# Designing a nanobody against a YjbQ family protein

The target is a YjbQ family protein from Spirochaetota.

Target sequence: MTKISINTLKNENIIDITDKVNEEIAKNKMTEGEIFLYLPHTTCALVVTEKTDSAYKYDFLKASKEMVKNYAFKHVGGNGEAHFKAAVFGTSRNLIVSNGKLLLGEWQGIFLVEFDGPRNREIMIKFRA

Starting nanobody, numbered sequentially: EVQLLESGGGLVQPGGSLRLSCAASGRTSSIEDMAWFRQAPGKERELVSEIFVAGLTRYADSVKGRFTISRDNSKNTLYLQMNSLKPEDTAVYYCNAEANIRGSDEYYWGQGTLVTVSS

Computed backbone of the complex, before any changes:
């Protein structure tokens, strides 16, 4: 099991980590199999989504904010919306490795979504041949 | 790689204006987002404004209506027009670029330019 560390810089951001994950696959020398990605965090998420239009990053973040704008969260820490969004989008992914890299469609990337930054975020990776 | 160099900082009276510039060089075609951050003495660095490659912008609430971010892609230069400056705007202002190099996002920083707002 290995990990990727990312220092997020903004309160909210969506960060393409596709190549970072493929680098870990190459270091592990896996050619076929699956990987499990896991965030041991409650305020960030992993998503597989469209990667070719950087304007979509703006749309994703704005839509996620609109999703919760009409609810007053009671969480004492004041970041209840971030916990909720992370739970909705999910903190883990199982992905297929084929021919030494992630099996992704032409339009897909794997992204870390920050909802309560800036923070140091760790992405745990477990390999299963 | 991407290199960023800020300019345009200085001393200005409350209510005054300044225009910051950030010249980008290197692999500028890989830049997706650019932003201004600032750090006041004893405070953490905070986002001021950002501009996406599509021209869409976001602003911190504290500067909305007073600051305008813009980008000239032909000159690879980011601007921040700061109007109606307040003492609370005193900080080192940093240029930031987010670029997708080799299929992942990476961050690049300038060295900063000091803005002081005082009478």
């Amino acid at each position: 099991m290995t990990k990727i560390s990312i220092n997020t810089l903004k309160n909210e951001n969506i960060i393409d980590i596709t190549d970072k994950v493929n680098e870990e696959i190459a270091k592990n020398k896996m050619t076929e199999g699956e990987i499990f990605l896991y965030l041991p965090h409650t305020t960030c998420a992993l998503v597989v989504t469209e990667k070719t239009d950087s304007a979509y990053k703006y749309d994703f973040l704005k839509a996620s904010k609109e999703m919760v704008k009409n609810y007053a969260f009671k969480h004492v820490g004041g970041n209840g919306e971030a916990h909720f969004k992370a739970a909705v989008f999910g903190t883990s992914r199982n992905l297929i490795v084929s021919n030494g890299k992630l099996l992704l469609g032409e339009w897909q990337g794997i992204f870390l979504v920050e909802f309560d930054g800036p923070r140091n975020r760790e992405i745990m990776i477990k390999f299963r041949a | 790689e991407v290199q960023l160099l800020e300019s345009g900082g200085g001393l200005v009276q409350p209510g005054g204006s300044l225009r910051l510039s950030c010249a980008a060089s290197g692999r500028t075609s890989s830049i997706e987002d650019m932003a201004w951050f600032r750090q006041a003495p004893g405070k953490e660095r905070e986002l001021v404004s950002e501009i996406f490659v599509a021209g869409l912008t976001r602003y911190a609430d504290s500067v909305k209506g007073r600051f305008t971010i813009s980008r000239d892609n032909s000159k690879n230069t980011l601007y921040l027009q700061m109007n109606s400056l307040k003492p609370e705007d005193t900080a080192v202002y940093y240029c930031n670029a987010e670029a997708n190099i080799r299929g992942s996002d990476e961050y690049y920083w300038g060295q900063g330019t000091l803005v002081t707002v005082s009478s």

Every structure and binding effect described here is computed rather than measured.

## F52P

Problem: The binder's Phe52, in CDR2, packs against the target's Tyr58. What does proline do here?

Solution: F52P is expected to hurt, and no reliable binding pose emerges. Proline probably sacrifices aromatic packing while constraining the backbone. The starting design remains the incumbent, the best so far.

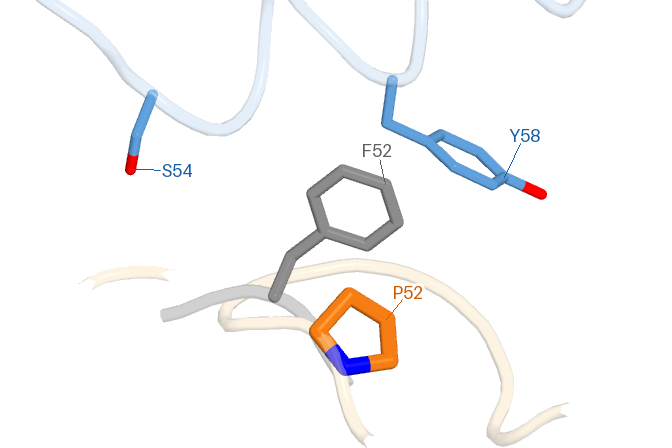
F52P near target Ser54 and Tyr58, with the old side chain gray, the new one orange and target residues blue. Dashes in these pictures mark polar contacts in a single prediction; some don't hold up in repeat predictions, and the text doesn't count them.

## E106K

Problem: Glu106, in the binder's CDR3, forms a salt bridge with target Lys20. What if its charge is reversed?

Solution: The predicted effect is negative, with the pose uncertain. Lysine facing lysine likely turns attraction into repulsion.

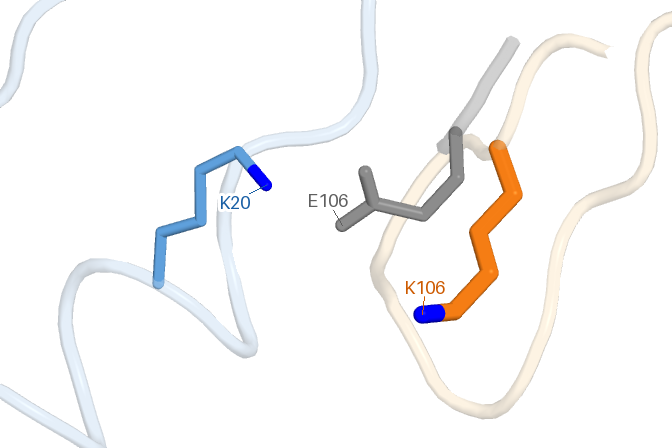
E106K beside target Lys20.

## E98D

Problem: CDR3's Glu98 makes salt bridges to target Lys10 and Lys57 and a hydrogen bond to Asn13. How does the shorter aspartate compare?

Solution: It is expected to hurt badly, leaving no dependable pose. The charge is unchanged, so reach probably matters.

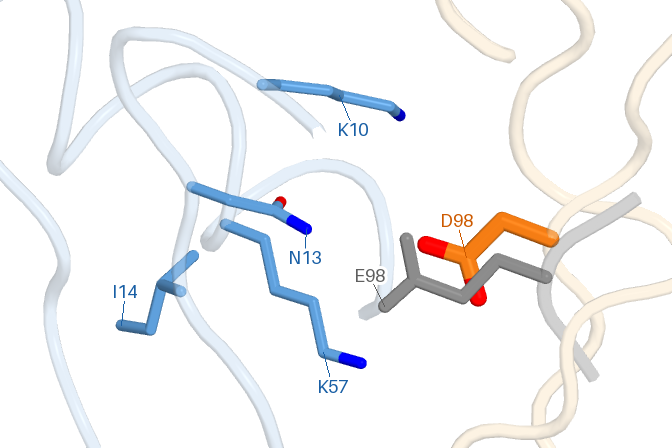
E98D among target Lys10, Asn13, Ile14 and Lys57.

## N100K

Problem: Asn100 in CDR3 hydrogen-bonds to target Asp16. What happens with lysine?

Solution: The predicted effect is negative, and the binder cannot be placed with confidence. Although lysine complements the acid, it may be too long to replace the compact hydrogen bond.

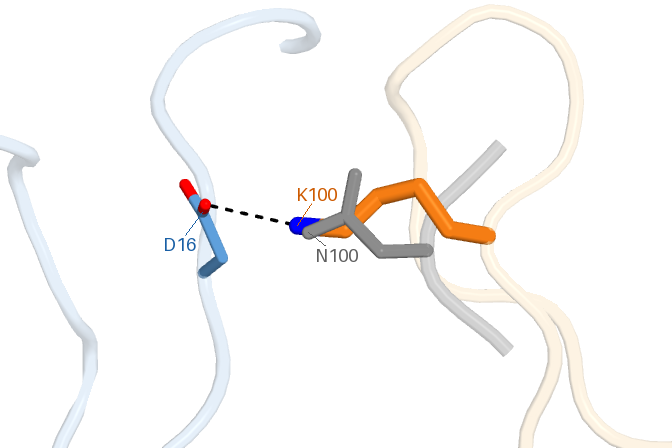
N100K beside target Asp16.

## D33S + E98K + Y107F

Problem: CDR1's Asp33 only grazes target Lys10, Glu98 pairs with the target's lysines, and CDR3's Tyr107 packs against target Leu9 and hydrogen-bonds to Asn13. How do these mutations fare together?

Solution: The predicted effect is strongly negative, with no trustworthy pose. Placing Lys98 among lysines is a plausible cause, but the variant isolates none of its mutations.

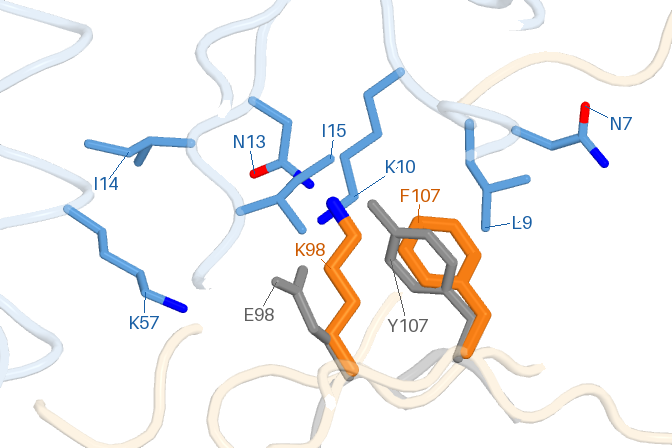
E98K and Y107F on the earlier design's pose, near target Leu9, Lys10, Asn13 and Lys57.

## E50R

Problem: CDR2's Glu50 packs against target Lys10 and forms a salt bridge with it. What does arginine bring?

Solution: E50R is expected to hurt severely, and no convincing pose is found. A bulky cation probably repels the lysine that the acid held.

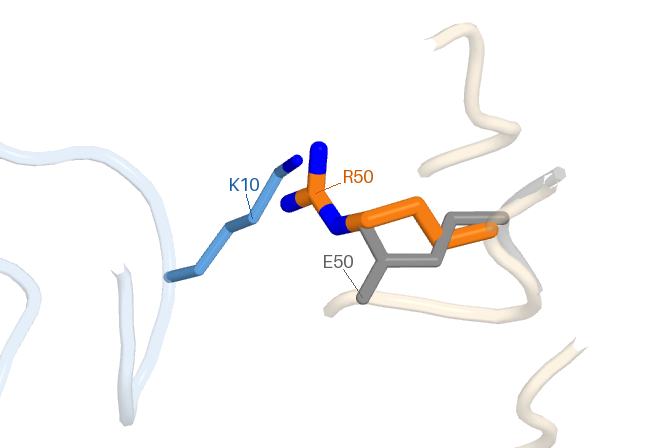
E50R on the earlier design's pose, beside target Lys10.

## S104W

Problem: Ser104 in CDR3 hydrogen-bonds to the target backbone at Asp19 and Lys20. How does tryptophan fare?

Solution: The predicted effect is sharply negative, and the pose is unresolved. Tryptophan lacks the hydroxyl and likely crowds a close approach to the backbone.

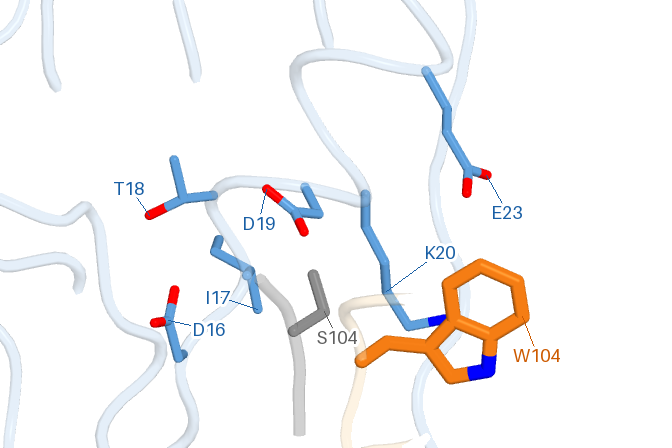
S104W near target Asp16 through Lys20, and Glu23.

## V53S

Problem: CDR2's Val53 makes only marginal contact with target Ser54. What changes with serine?

Solution: This mutation is expected to help. The binder's Ser53 hydrogen-bonds to target Ser54, apparently making better use of a polar neighbor. The variant becomes the incumbent.

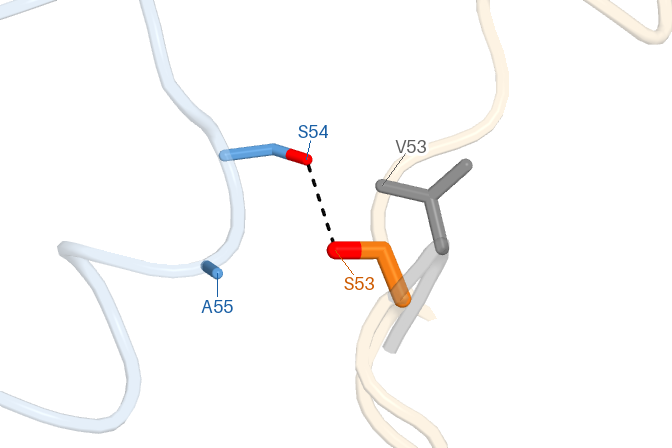
V53S near target Ser54 and Ala55.

## F52Y

Problem: Binder Phe52 rests against target Tyr58. What if its ring gains a hydroxyl?

Solution: The predicted effect is negative. Tyr52 keeps the packing, while binder Arg102 gains a salt bridge to target Glu23 and binder Asp105 a backbone hydrogen bond to Lys20. These contacts do not explain the setback.

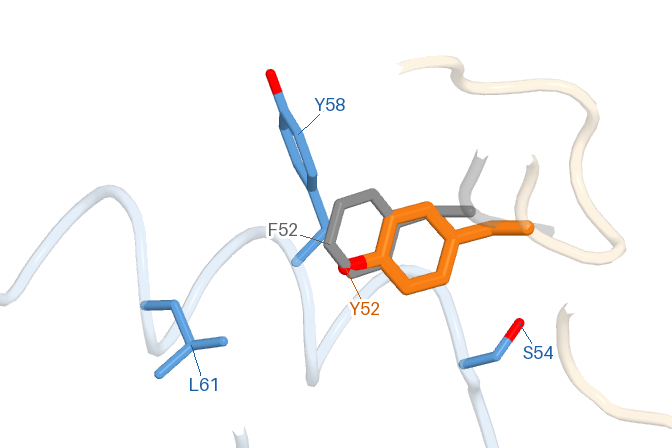
F52Y near target Ser54, Tyr58 and Leu61.

## L56I + E98N + D105Y

Problem: CDR2's Leu56 packs against target Tyr58, and Glu98 pairs with the target's lysines. CDR3's Asp105 packs against target Ile15 and Asp16, hydrogen-bonds to the Asp16 backbone and forms a salt bridge with Lys57. What follows from replacing all three?

Solution: The combination is expected to hurt greatly and yields no reliable pose. Losing Glu98's charge or adding bulk at 105 could contribute, though the effects cannot be separated.

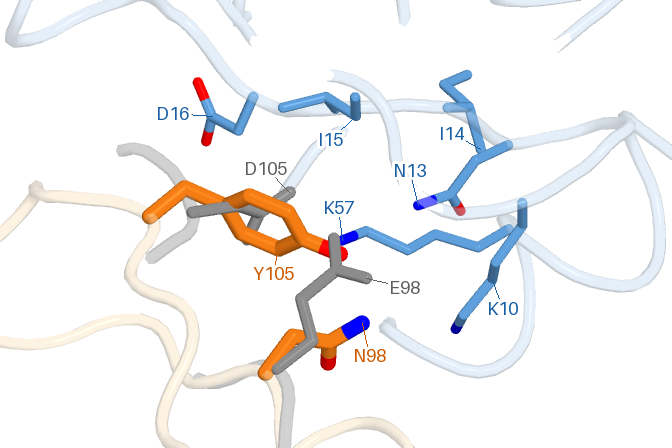
D105Y and E98N on the earlier design's pose, near target Lys10, Ile15, Asp16 and Lys57.

## L56I

Problem: What does isoleucine alone do where binder Leu56 meets target Tyr58?

Solution: It is expected to hurt. Ile56 still packs against the ring, so the contacts offer no clear reason; its branching may simply fit less well.

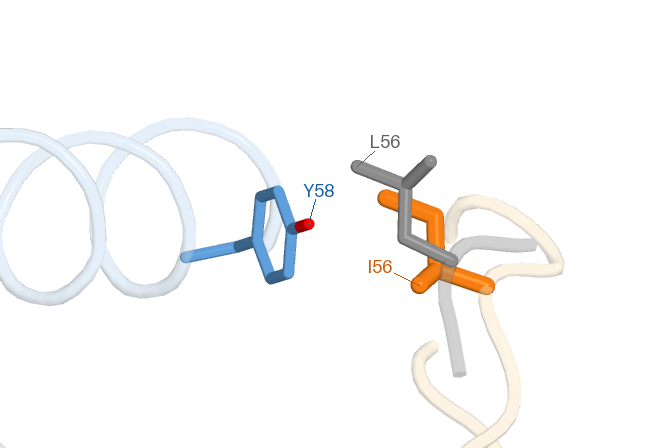
L56I beside target Tyr58.

## D105T

Problem: Binder Asp105 lies along target Ile15 and Asp16 and pairs with Lys57. How does threonine compare?

Solution: The predicted effect is positive, making this the incumbent. Thr105 gives up the salt bridge and Asp16 packing, but keeps the Ile15 packing and hydrogen bonds to the Asp16 backbone. Its own backbone now bonds to target Lys20.

Binder Ser104 shifts from the target backbone to the Lys20 side chain, while binder Gly103 and Ser53 add backbone hydrogen bonds to target Thr18 and Ser54, respectively. Threonine may suit this strand-like pairing and avoids placing an acid beside Asp16.

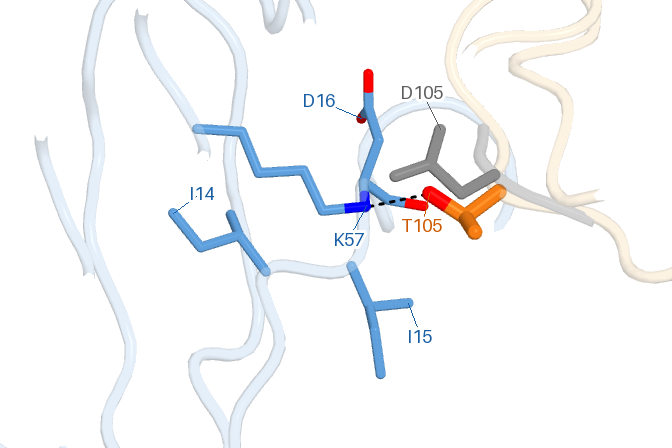
D105T near target Ile14, Ile15, Asp16 and Lys57.

## E50D + G103S + Y107D

Problem: Binder Glu50 pairs with and packs against target Lys10, CDR3's Gly103 bonds backbone to backbone with target Thr18 and Asp19, and binder Tyr107 rests on target Leu9. What do these mutations do together?

Solution: They are expected to help, and the incumbent now carries all three. Asp50 keeps the salt bridge without the packing, Ser103 retains the backbone bonds and adds packing against Thr18, and Asp107 still touches Leu9.

Binder Asp33 gains a salt bridge to Lys10 and binder Glu32 packs against target Ser54, although binder Arg58 approaches the like-charged Lys10 and Ser53 loses its backbone bond. Better charge pairing and packing may outweigh these costs, but no single mutation can be credited.

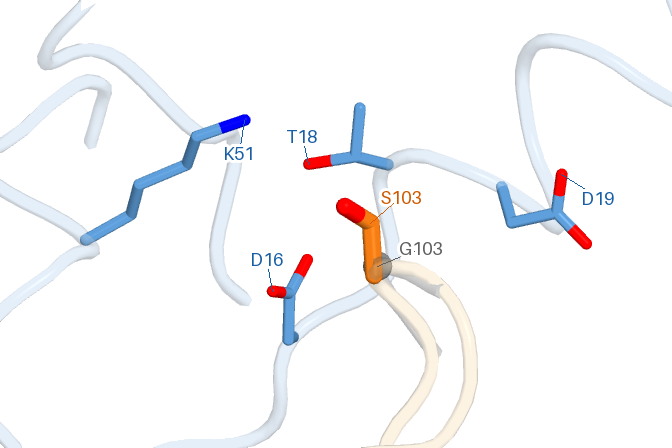
G103S near target Asp16, Thr18, Asp19 and Lys51.

## S103T

Problem: Binder Ser103 packs against target Thr18 and bonds to the backbone there and at Asp19. What does an extra methyl group do?

Solution: The predicted effect is strongly negative. Thr103 keeps only the Asp19 bond. Binder Ala54 gains packing against target Ala55, but binder Glu32, Asp33 and Asn100 lose contacts with target Ser54, Lys10 and Asp16, respectively. The branch probably displaces a closely fitted loop.

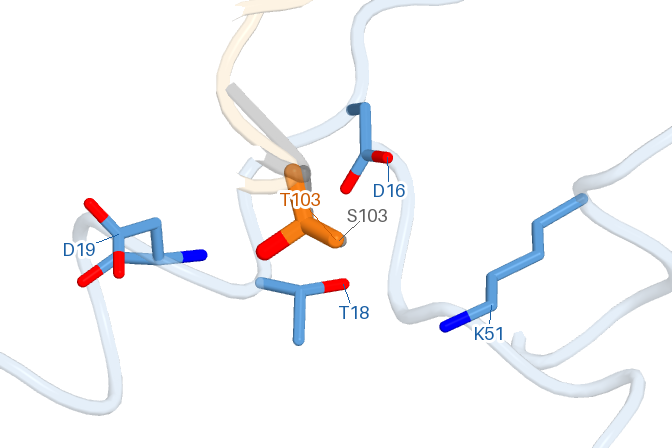
S103T near target Asp16, Thr18, Asp19 and Lys51.

## D50W

Problem: Binder Asp50 forms a salt bridge with target Lys10. What happens with tryptophan?

Solution: D50W is expected to hurt considerably. Trp50 packs against Lys10, but the salt bridge disappears, as does binder Phe37's packing there. Binder Arg58 loses its bond to the target Glu12 backbone and moves from Lys10 toward Lys65, while binder Asp33 gains a salt bridge to target Lys57. As with arginine, Lys10 seems to prefer an acid to bulk.

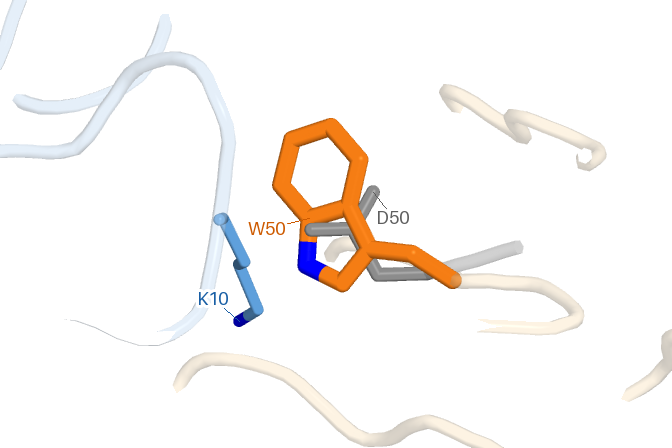
D50W beside target Lys10.

## What this target wants

The best design carries E50D + V53S + G103S + D105T + Y107D. It has a confidently modelled interface and is predicted to bind far better than the start.

Final sequence: EVQLLESGGGLVQPGGSLRLSCAASGRTSSIEDMAWFRQAPGKERELVSDIFSAGLTRYADSVKGRFTISRDNSKNTLYLQMNSLKPEDTAVYYCNAEANIRSSTEDYWGQGTLVTVSS

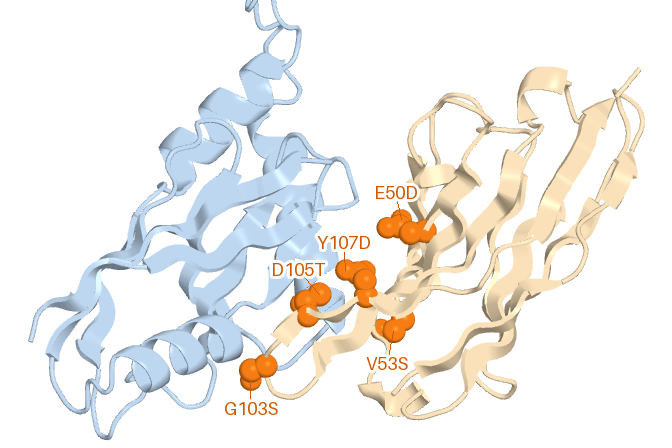
The final complex, with the target pale blue, the binder pale orange and mutated side chains as orange spheres.

The predictions favor acids facing the target's lysines: binder Asp33, Asp50 and the longer Glu98 around Lys10, Glu32 at Lys57, and Glu106 at Lys20. Along target Ile15 to Lys20, they favor compact polar residues, namely binder Asn100, Ser103, Ser104 and Thr105, with close backbone pairing.

Binder Phe52 and Leu56 are preferred against target Tyr58, and binder Ser53 beside target Ser54. Framework Phe37 and Trp109 pack against target Leu9, though neither is varied.

The predictions argue against positive charge at binder positions 50, 100 and 106, bulk at 50 and 104, branching at 103, and shortening Glu98. Even conservative substitutions at 52 and 56 are expected to hurt.